Student: The target is a B5 domain-containing protein, with this sequence: MHKLPSITPQKVIRILERKGFVVDRAKGSHRIYYHSKGGRRVVIPYHRKDLPKGTLMEILKQASIDKEELVKLL

The starting antibody Fv, with VH and VL each numbered sequentially, is: VH: EVQLVQSGAEVKKPGSSVKVSCKASGGSFSDVEISWVRQAPGQGLEWMGGIDTPDGTANYAQKFQGRVTITADESTSTAYMELSSLRSEDTAVYYCARYAIDKNSPPIWGQGTLVTVSS VL: NFMLTQPHSVSESPGKTVTISCTRSSGDSYFFAVYWYQQRPGSAPTTVIYRNSNRASGVPDRFSGSIDSSSNSASLTISGLKTEDEADYYCQSYDVSTKTWVFGGGTKLTVL

Here is the predicted structure of the unmutated complex.
């Protein structure tokens, strides 16, 4: 398995958008994304720093994106 | 099923305040946003503001900033909207709407509260 | 921050199909969810479509929602029009930059 990259919320959001996710709203410092088909929900903190690795793993799990797919989409 | 029941119609004088309530029955305010939307006679829907539960964070449309206060009491599943310094152009039907943050569920609307501001 | 533009009115005969557009004036194209509400005269609004294409409970499948990212727009399509569909229709979306909701101006649907 590949090492999980250091990546900002903004880069993850671009990947989510390419995968068909749209922003539904903001809540606090977080943005809530839904897949336009099927309604899969992803919650992502919105700031300029790299995401903690555990947080990135949870986002990928919610989005159903594995590490290899993430690396290809960077 | 969750229903939103609002307080009854009110007649107010210019310069006074009004506070409208919105109670959820058949459910709680856990992890939702309660929005307030008004509609002047013959006009469209106008978003005024909303409150996230349970943390109590409120956001307001710029037009109403400083005049509107939105609060919620999760223990009674009731939200409140207070509009101050009333003018005749504030005559409208005031709706609450509940936006669920989890799962695919639609917004639910209250029945509306007519507020008439007359001298 | 942005506006949602709808046609002021649309009309069509029973049994036909109508499409009501909702166009965002600026910002990122197609990266936001759109909601659709129906309001009959003298009544509160009710939700028809939420998050682009999900029908609310009890809404017939002849109501559908879609988005077109290339034109920065959303559409409500009503096929098999019935006289009870005569109502005002509003679109709504969230402005993440201001943390506020925005309504379109509304569309009056007449079924002739």
């Amino acid at each position: 398995m590949h090492k999980l990259p250091s990546i900002t919320p903004q880069k993850v959001i671009r990947i989510l958008e390419r995968k068909g996710f749209v922003v539904d709203r903001a809540k606090g410092s977080h943005r809530i994304y839904y897949h336009s088909k099927g309604g899969r929900r992803v919650v992502i903190p919105y700031h300029r720093k790299d995401l903690p690795k555990g947080t990135l793993m949870e986002i990928l799990k919610q989005a159903s994106i594995d590490k290899e797919e993430l690396v290809k989409l960077l | 099923e969750v229903q939103l029941v609002q307080s009854g119609a009110e007649v107010k004088k210019p310069g006074s305040s009004v506070k409208v309530s919105c109670k959820a029955s058949g459910g709680s305010f856990s992890d939702v946003e309660i929005s307030w939307v008004r509609q002047a006679p013959g006009q469209g829907l106008e978003w005024m503001g909303g409150i996230d539960t349970p943390d109590g964070t409120a956001n307001y449309a710029q037009k109403f900033q400083g005049r509107v206060t939105i609060t919620a009491d999760e223990s009674t599943s009731t939200a409140y909207m207070e509009l101050s310094s009333l003018r005749s152009e504030d005559t409208a039907v005031y709706y609450c709407a509940r936006y669920a943050i989890d799962k695919n569920s639609p917004p639910i609307w209250g029945q509306g509260t007519l507020v008439t501001v007359s001298s | 921050n942005f506006m949602l533009t709808q046609p002021h009115s649309v009309s069509e005969s029973p049994g036909k199909t109508v499409t009501i557009s909702c166009t965002r004036s600026s910002g990122d194209s197609y990266f936001f969810a759109v909601y659709w509400y129906q309001q009959r005269p003298g009544s509160a609004p009710t939700t028809v479509i939420y998050r682009n294409s999900n029908r609310a409970s009890g809404v017939p499948d002849r109501f559908s929602g879609s988005i077109d990212s290339s034109s920065n727009s959303a559409s409500l399509t009503i096929s098999g029009l019935k006289t009870e569909d005569e109502a005002d229709y509003y679109c709504q979306s969230y402005d993440v930059s201001t943390k506020t909701w925005v309504f379109g101006g509304g569309t009056k649907l007449t079924v002739l």

All structures and binding changes here are computed predictions, unconfirmed by measurement.

What does VH Asp52Tyr + VL Ala33His do? Asp52 forms a salt bridge with target Arg25, while Ala33 pairs backbones with target Val23 and touches Asp24.

Tutor: Predicted binding is greatly reduced, and the start remains the parent. No reliable pose emerges, so the cause is uncertain: tyrosine gives up the charge facing Arg25, and histidine may crowd the paired backbones.

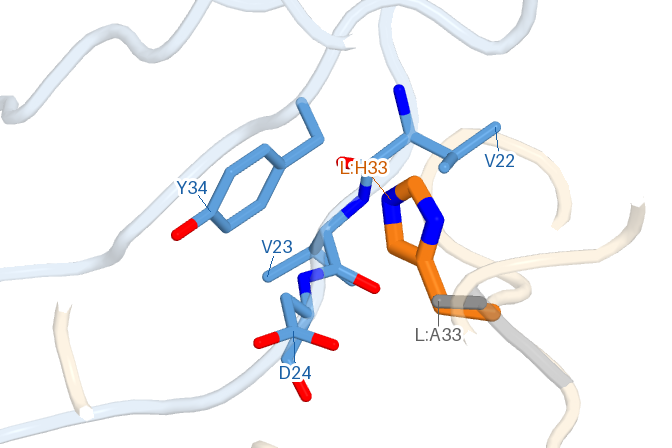
VL Ala33His is overlaid on the parent's pose near target Val22, Val23, Asp24 and Tyr34, with the old side chain gray, the new orange and target residues blue. Dashes in these pictures mark polar contacts in a single prediction; the text counts only contacts that most of the models share.

Student: And VL Phe32Gly + Tyr94Phe? Phe32 grazes target Val22 and Val23. Tyr94 lies against target Asp24, Arg25 and Ala26, hydrogen-bonding to the Ala26 backbone.

Tutor: Predicted binding is essentially unchanged, so the parent stays. Gly32 still grazes both valines, and Phe94 keeps the packing without the hydrogen bond, suggesting that the ring matters more than its hydroxyl.

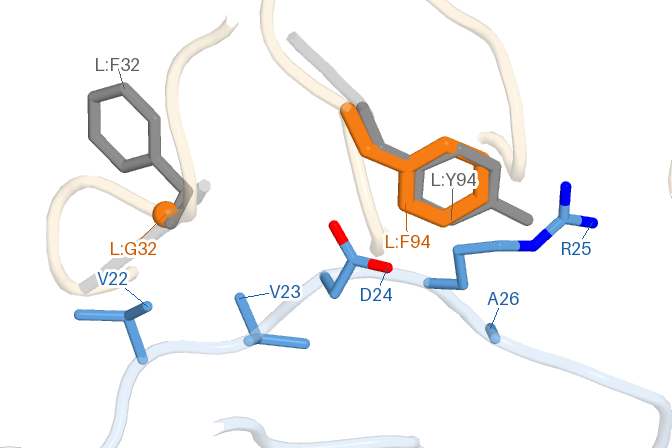
VL Tyr94Phe and Phe32Gly are shown with target Val22 through Ala26.

Student: What about VL Arg51Phe + Tyr94Trp? Arg51 rests on target Asp24 and Tyr34, with a salt bridge to the first and a hydrogen bond to the second. Tyr94 covers target Asp24 through Ala26.

Tutor: This pair sharply reduces predicted binding and is dropped. The binder cannot be placed with confidence, but the lost charge or the bulkier tryptophan could be responsible.

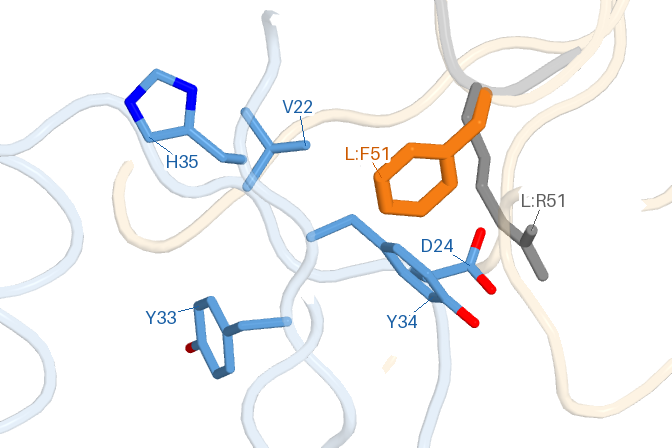
VL Arg51Phe is overlaid on the parent's pose near target Asp24, Tyr34 and His35.

Student: How does VH Lys103Glu + VL Phe31Val fare? Lys103 hardly reaches target Tyr34. Phe31 leans on target Glu17 and pairs backbones with Val23.

Tutor: Predicted binding stays about level, and neither substitution is kept. Val31 retains those contacts, adding a backbone hydrogen bond to Glu17 and packing against target Val22. Glu103 remains peripheral, which may be why the charge reversal is tolerated.

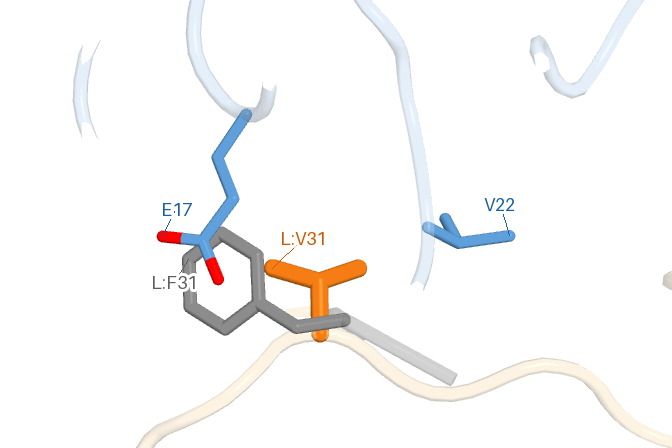
VL Phe31Val appears beside target Glu17 and Val22.

Student: What happens with VL Phe32Arg + Val96Leu? Phe32 only brushes target Val22 and Val23, while Val96 sits against target Val23 and Arg31.

Tutor: Predicted binding is improved, and this becomes the parent. Arg32 packs against Val23, Leu96 keeps valine's partners, and VH Lys103 and Asn104 gain contacts with target Tyr34 and Gly39, respectively. Either substitution might help by covering Val23 more fully.

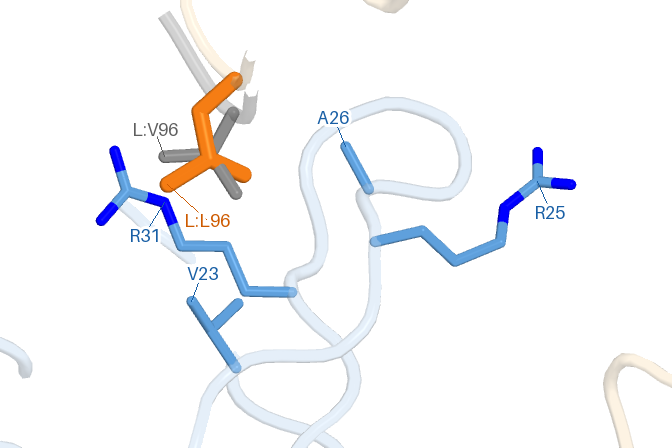
VL Val96Leu is shown with target Val23, Arg25, Ala26 and Arg31.

Student: And VH Asn104Leu + VL Leu96Glu? Asn104 touches target Gly39, and Leu96 touches target Val23 and Arg31.

Tutor: Predicted binding is strongly reduced, so the parent stands. The binder adopts a different pose, with Leu104 against target Asp24, Tyr34 and Ser36, and Glu96 in a salt bridge with target Arg40. Possibly a carboxylate is unwelcome beside nonpolar Val23, though Leu104 could also drive the move.

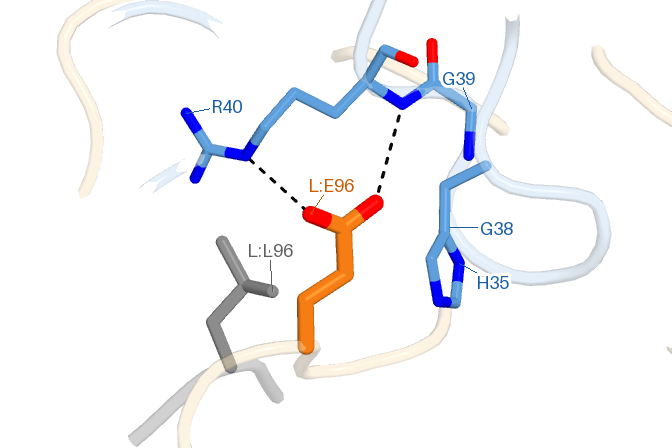
VL Leu96Glu is shown near target His35, Gly38, Gly39 and Arg40, with the parent overlaid on the new pose.

Student: What of VL Arg32Ile + Asn52Val? Arg32 contacts target Val23, and Asn52 hydrogen-bonds to target Ser36.

Tutor: The pair improves predicted binding and is carried forward. Ile32 stays on Val23, while Val52 trades the hydrogen bond for packing against target Val22 and Ser36. Branched nonpolar side chains plausibly suit these strand valines, although the two contributions cannot be separated.

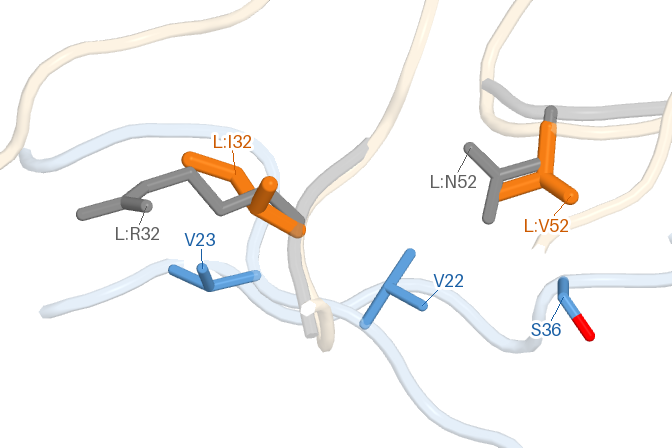
VL Asn52Val and Arg32Ile appear with target Val22, Val23 and Ser36.

Student: How about VL Asn54Asp + Trp101Tyr? Asn54 skims target Ser36 and Gly38, and Trp101 lies against target Arg25.

Tutor: There is a large reduction in predicted binding, and the parent is retained. Tyr101 scarcely reaches Arg25, VH Ile101 also loses that contact, and Asp54 only grazes target Lys37 and Gly39. The smaller ring may support the arginine poorly, but the added charge could contribute.

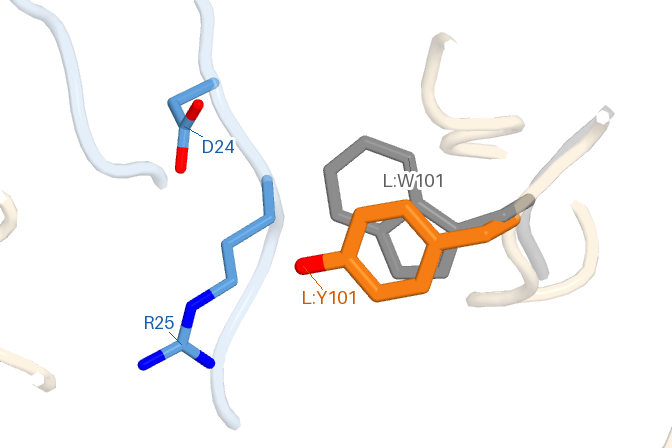
VL Trp101Tyr is shown beside target Asp24 and Arg25.

Student: What does VH Asp102Tyr + VL Phe31Val give? Asp102 has a salt bridge with target Arg41, and Phe31 still contacts target Glu17 and the Val23 backbone.

Tutor: Improved predicted binding, and a new parent. Tyr102 spreads over target Ile32, Arg41 and Val43, with a backbone hydrogen bond to Arg41. Val31 again adds its Glu17 bond and Val22 packing. Since Val31 brings no gain alongside VH Lys103Glu, the ring covering this largely nonpolar patch is the likelier cause, though it is never tried alone.

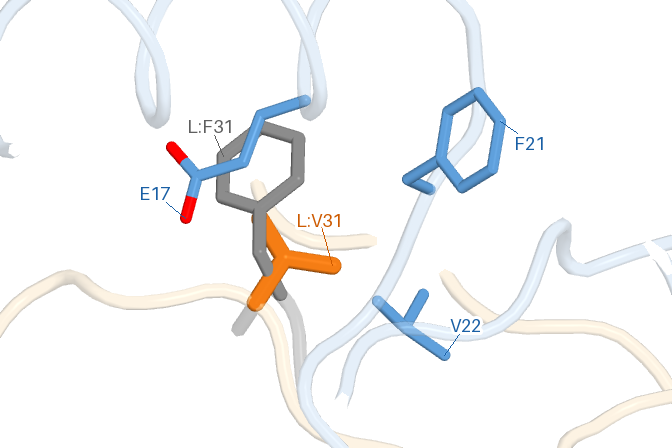
VL Phe31Val appears with target Glu17, Phe21 and Val22.

Student: And VH Asp52Glu + VL Tyr94Arg? Asp52 now has salt bridges with target Arg25 and Lys27, and Tyr94 rests on target Arg25 and Ala26.

Tutor: Predicted binding is greatly reduced, and both are discarded. Glu52 preserves the salt bridges, whereas Arg94 loses Ala26 and puts a positive charge beside Arg25. That repulsion is the more likely explanation.

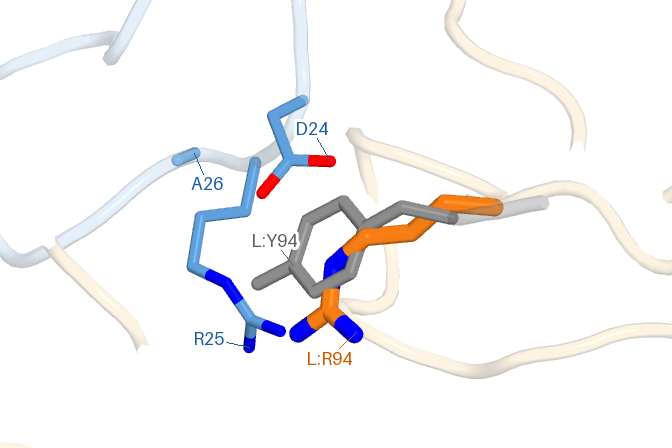
VL Tyr94Arg is shown with target Asp24, Arg25 and Ala26.

Student: What about VL Ala33Tyr + Leu96Tyr? Ala33 pairs backbones with target Val23, and Leu96 contacts target Val23 and Arg31.

Tutor: Predicted binding is severely reduced, leaving the parent in place. The pose changes, taking Tyr33 to the target's Ser36 to Gly39 loop and Tyr96 to its His35, Gly38 and Arg40. One or both rings probably cannot fit around Val23.

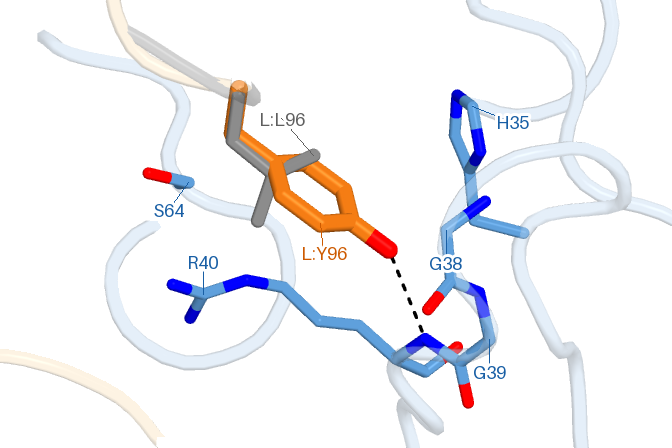
VL Leu96Tyr is shown near target His35, Gly38, Gly39 and Arg40, with the parent overlaid on the new pose.

Student: How does VH Tyr102Phe + VL Val52Ser do? Tyr102 covers target Ile32, Arg41 and Val43, and Val52 touches target Val22 and Ser36.

Tutor: Predicted binding is about the same, so the parent stays. Phe102 keeps tyrosine's contacts, suggesting that the hydroxyl is dispensable. Ser52 makes no lasting contact and VL Val31 loses its hold on target Glu17 and Val23, so those interactions seem not to be essential.

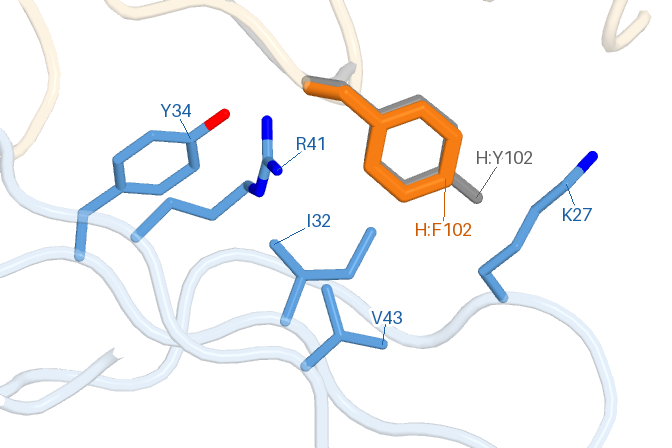
VH Tyr102Phe appears among target Lys27, Ile32, Tyr34, Arg41 and Val43.

Student: And VH Ile101Glu + VL Val31Ser? Ile101 packs against target Arg25 and makes a backbone hydrogen bond to Tyr34. Val31 contacts target Glu17, Val22 and Val23.

Tutor: This design has reduced predicted binding and is set aside. Glu101 gains a salt bridge with target Arg41 but sits near negatively charged Asp24. Ser31 loses Glu17, and VH Asp52 and Asp55 lose their salt bridges with target Lys27. Repulsion and lost contacts apparently outweigh the new pairing.

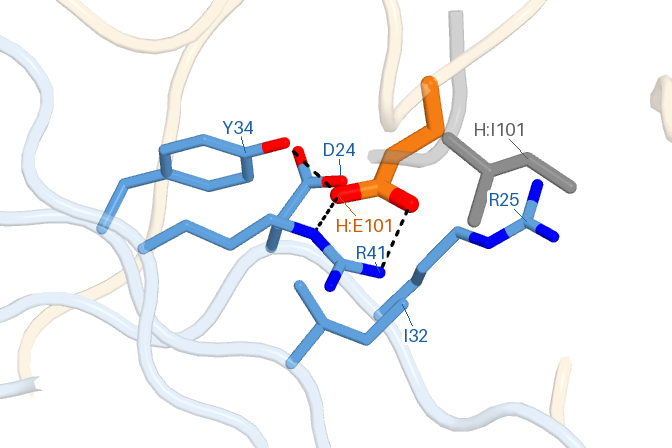
VH Ile101Glu is shown with target Asp24, Arg25, Ile32, Tyr34 and Arg41.

Student: What follows from VL Arg51Leu + Tyr94Asp? Arg51 pairs its charge with target Asp24 and touches Tyr34, while Tyr94 covers target Arg25 and Ala26.

Tutor: Predicted binding is much reduced, and the parent holds. Leu51 keeps the packing but cannot form the salt bridge, and Asp94 hardly meets the target. Losing either the charge pair or the ring could account for it.

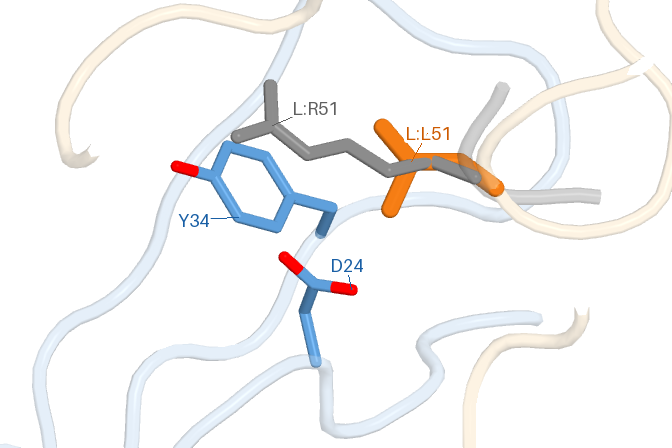
VL Arg51Leu appears beside target Asp24 and Tyr34.

Student: What about VH Ile101Tyr + VL Asn54Glu? Ile101 contacts target Arg25 and Tyr34, and Asn54 now touches target Gly38 and hydrogen-bonds to its backbone.

Tutor: They reduce predicted binding and are not kept. Tyr101 additionally reaches target Lys27 and Ile32, but salt bridges from VH Asp52 to Arg25 and VH Asp55 to Lys27 disappear. Glu54 loses the Gly38 bond. The ring may disturb the charge network, though either substitution could be costly.

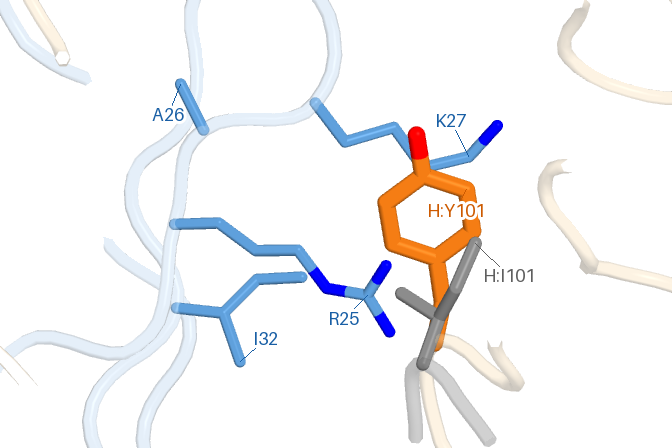
VH Ile101Tyr is shown with target Arg25, Ala26, Lys27 and Ile32.

Student: And VH Asp52Phe + VL Arg51Trp? Asp52 forms salt bridges with target Arg25 and Lys27, as Arg51 does with target Asp24.

Tutor: Predicted binding is greatly reduced, so the parent remains. Phe52 touches Lys27, and Trp51 lies against target Tyr34 and Gly39, but those salt bridges are gone. Aromatic packing seems a poor replacement for complementary charge here.

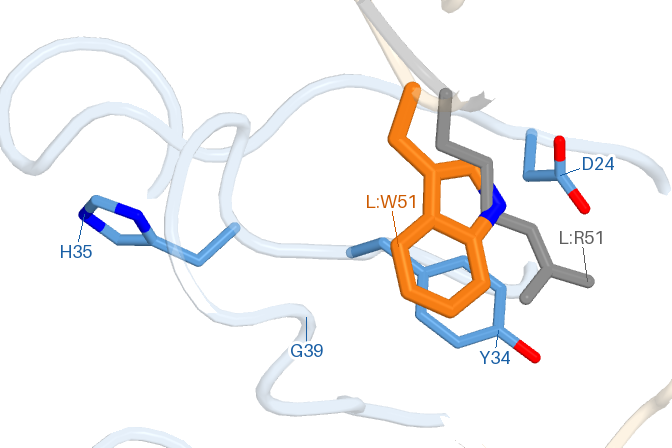
VL Arg51Trp appears with target Asp24, Tyr34, His35 and Gly39.

Student: Which design ranks highest overall?

Tutor: The one carrying VH Asp102Tyr and VL Phe31Val + Phe32Ile + Asn52Val + Val96Leu, whose predicted binding is greatly improved over the start. Its sequence is: VH: EVQLVQSGAEVKKPGSSVKVSCKASGGSFSDVEISWVRQAPGQGLEWMGGIDTPDGTANYAQKFQGRVTITADESTSTAYMELSSLRSEDTAVYYCARYAIYKNSPPIWGQGTLVTVSS VL: NFMLTQPHSVSESPGKTVTISCTRSSGDSYVIAVYWYQQRPGSAPTTVIYRVSNRASGVPDRFSGSIDSSSNSASLTISGLKTEDEADYYCQSYDLSTKTWVFGGGTKLTVL

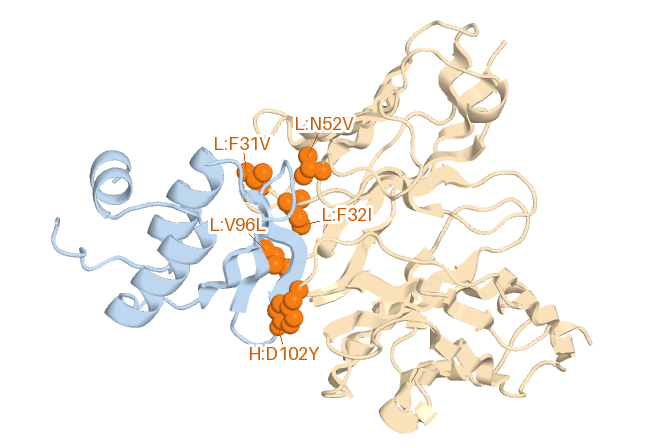
The whole final complex shows the target in pale blue and the binder in pale orange, with side chains that differ from the start as orange spheres.

Student: So what does this target want from a binder?

Tutor: The predictions favor complementary charges around target Asp24, Arg25 and Lys27: arginine at VL 51 for the aspartate, and acidic residues at VH 33, 52 and 55 for the basic pair. They favor enclosing Arg25 with VH Ile101, VL Trp101 and tyrosine or phenylalanine at VL 94.

Beside that core, they favor tyrosine or phenylalanine at VH 102 over target Ile32, Arg41 and Val43, with a small alanine at VL 33 and a medium aliphatic residue at VL 96 by target Val23. Branched nonpolar residues suit VL 31, 32 and 52, though these positions appear more forgiving.

Because the substitutions come in pairs, individual preferences are inferences. Still, the predictions argue against removing the central salt bridges, placing like charges beside target Asp24 or Arg25, and putting bulky rings at VL 33 or 96.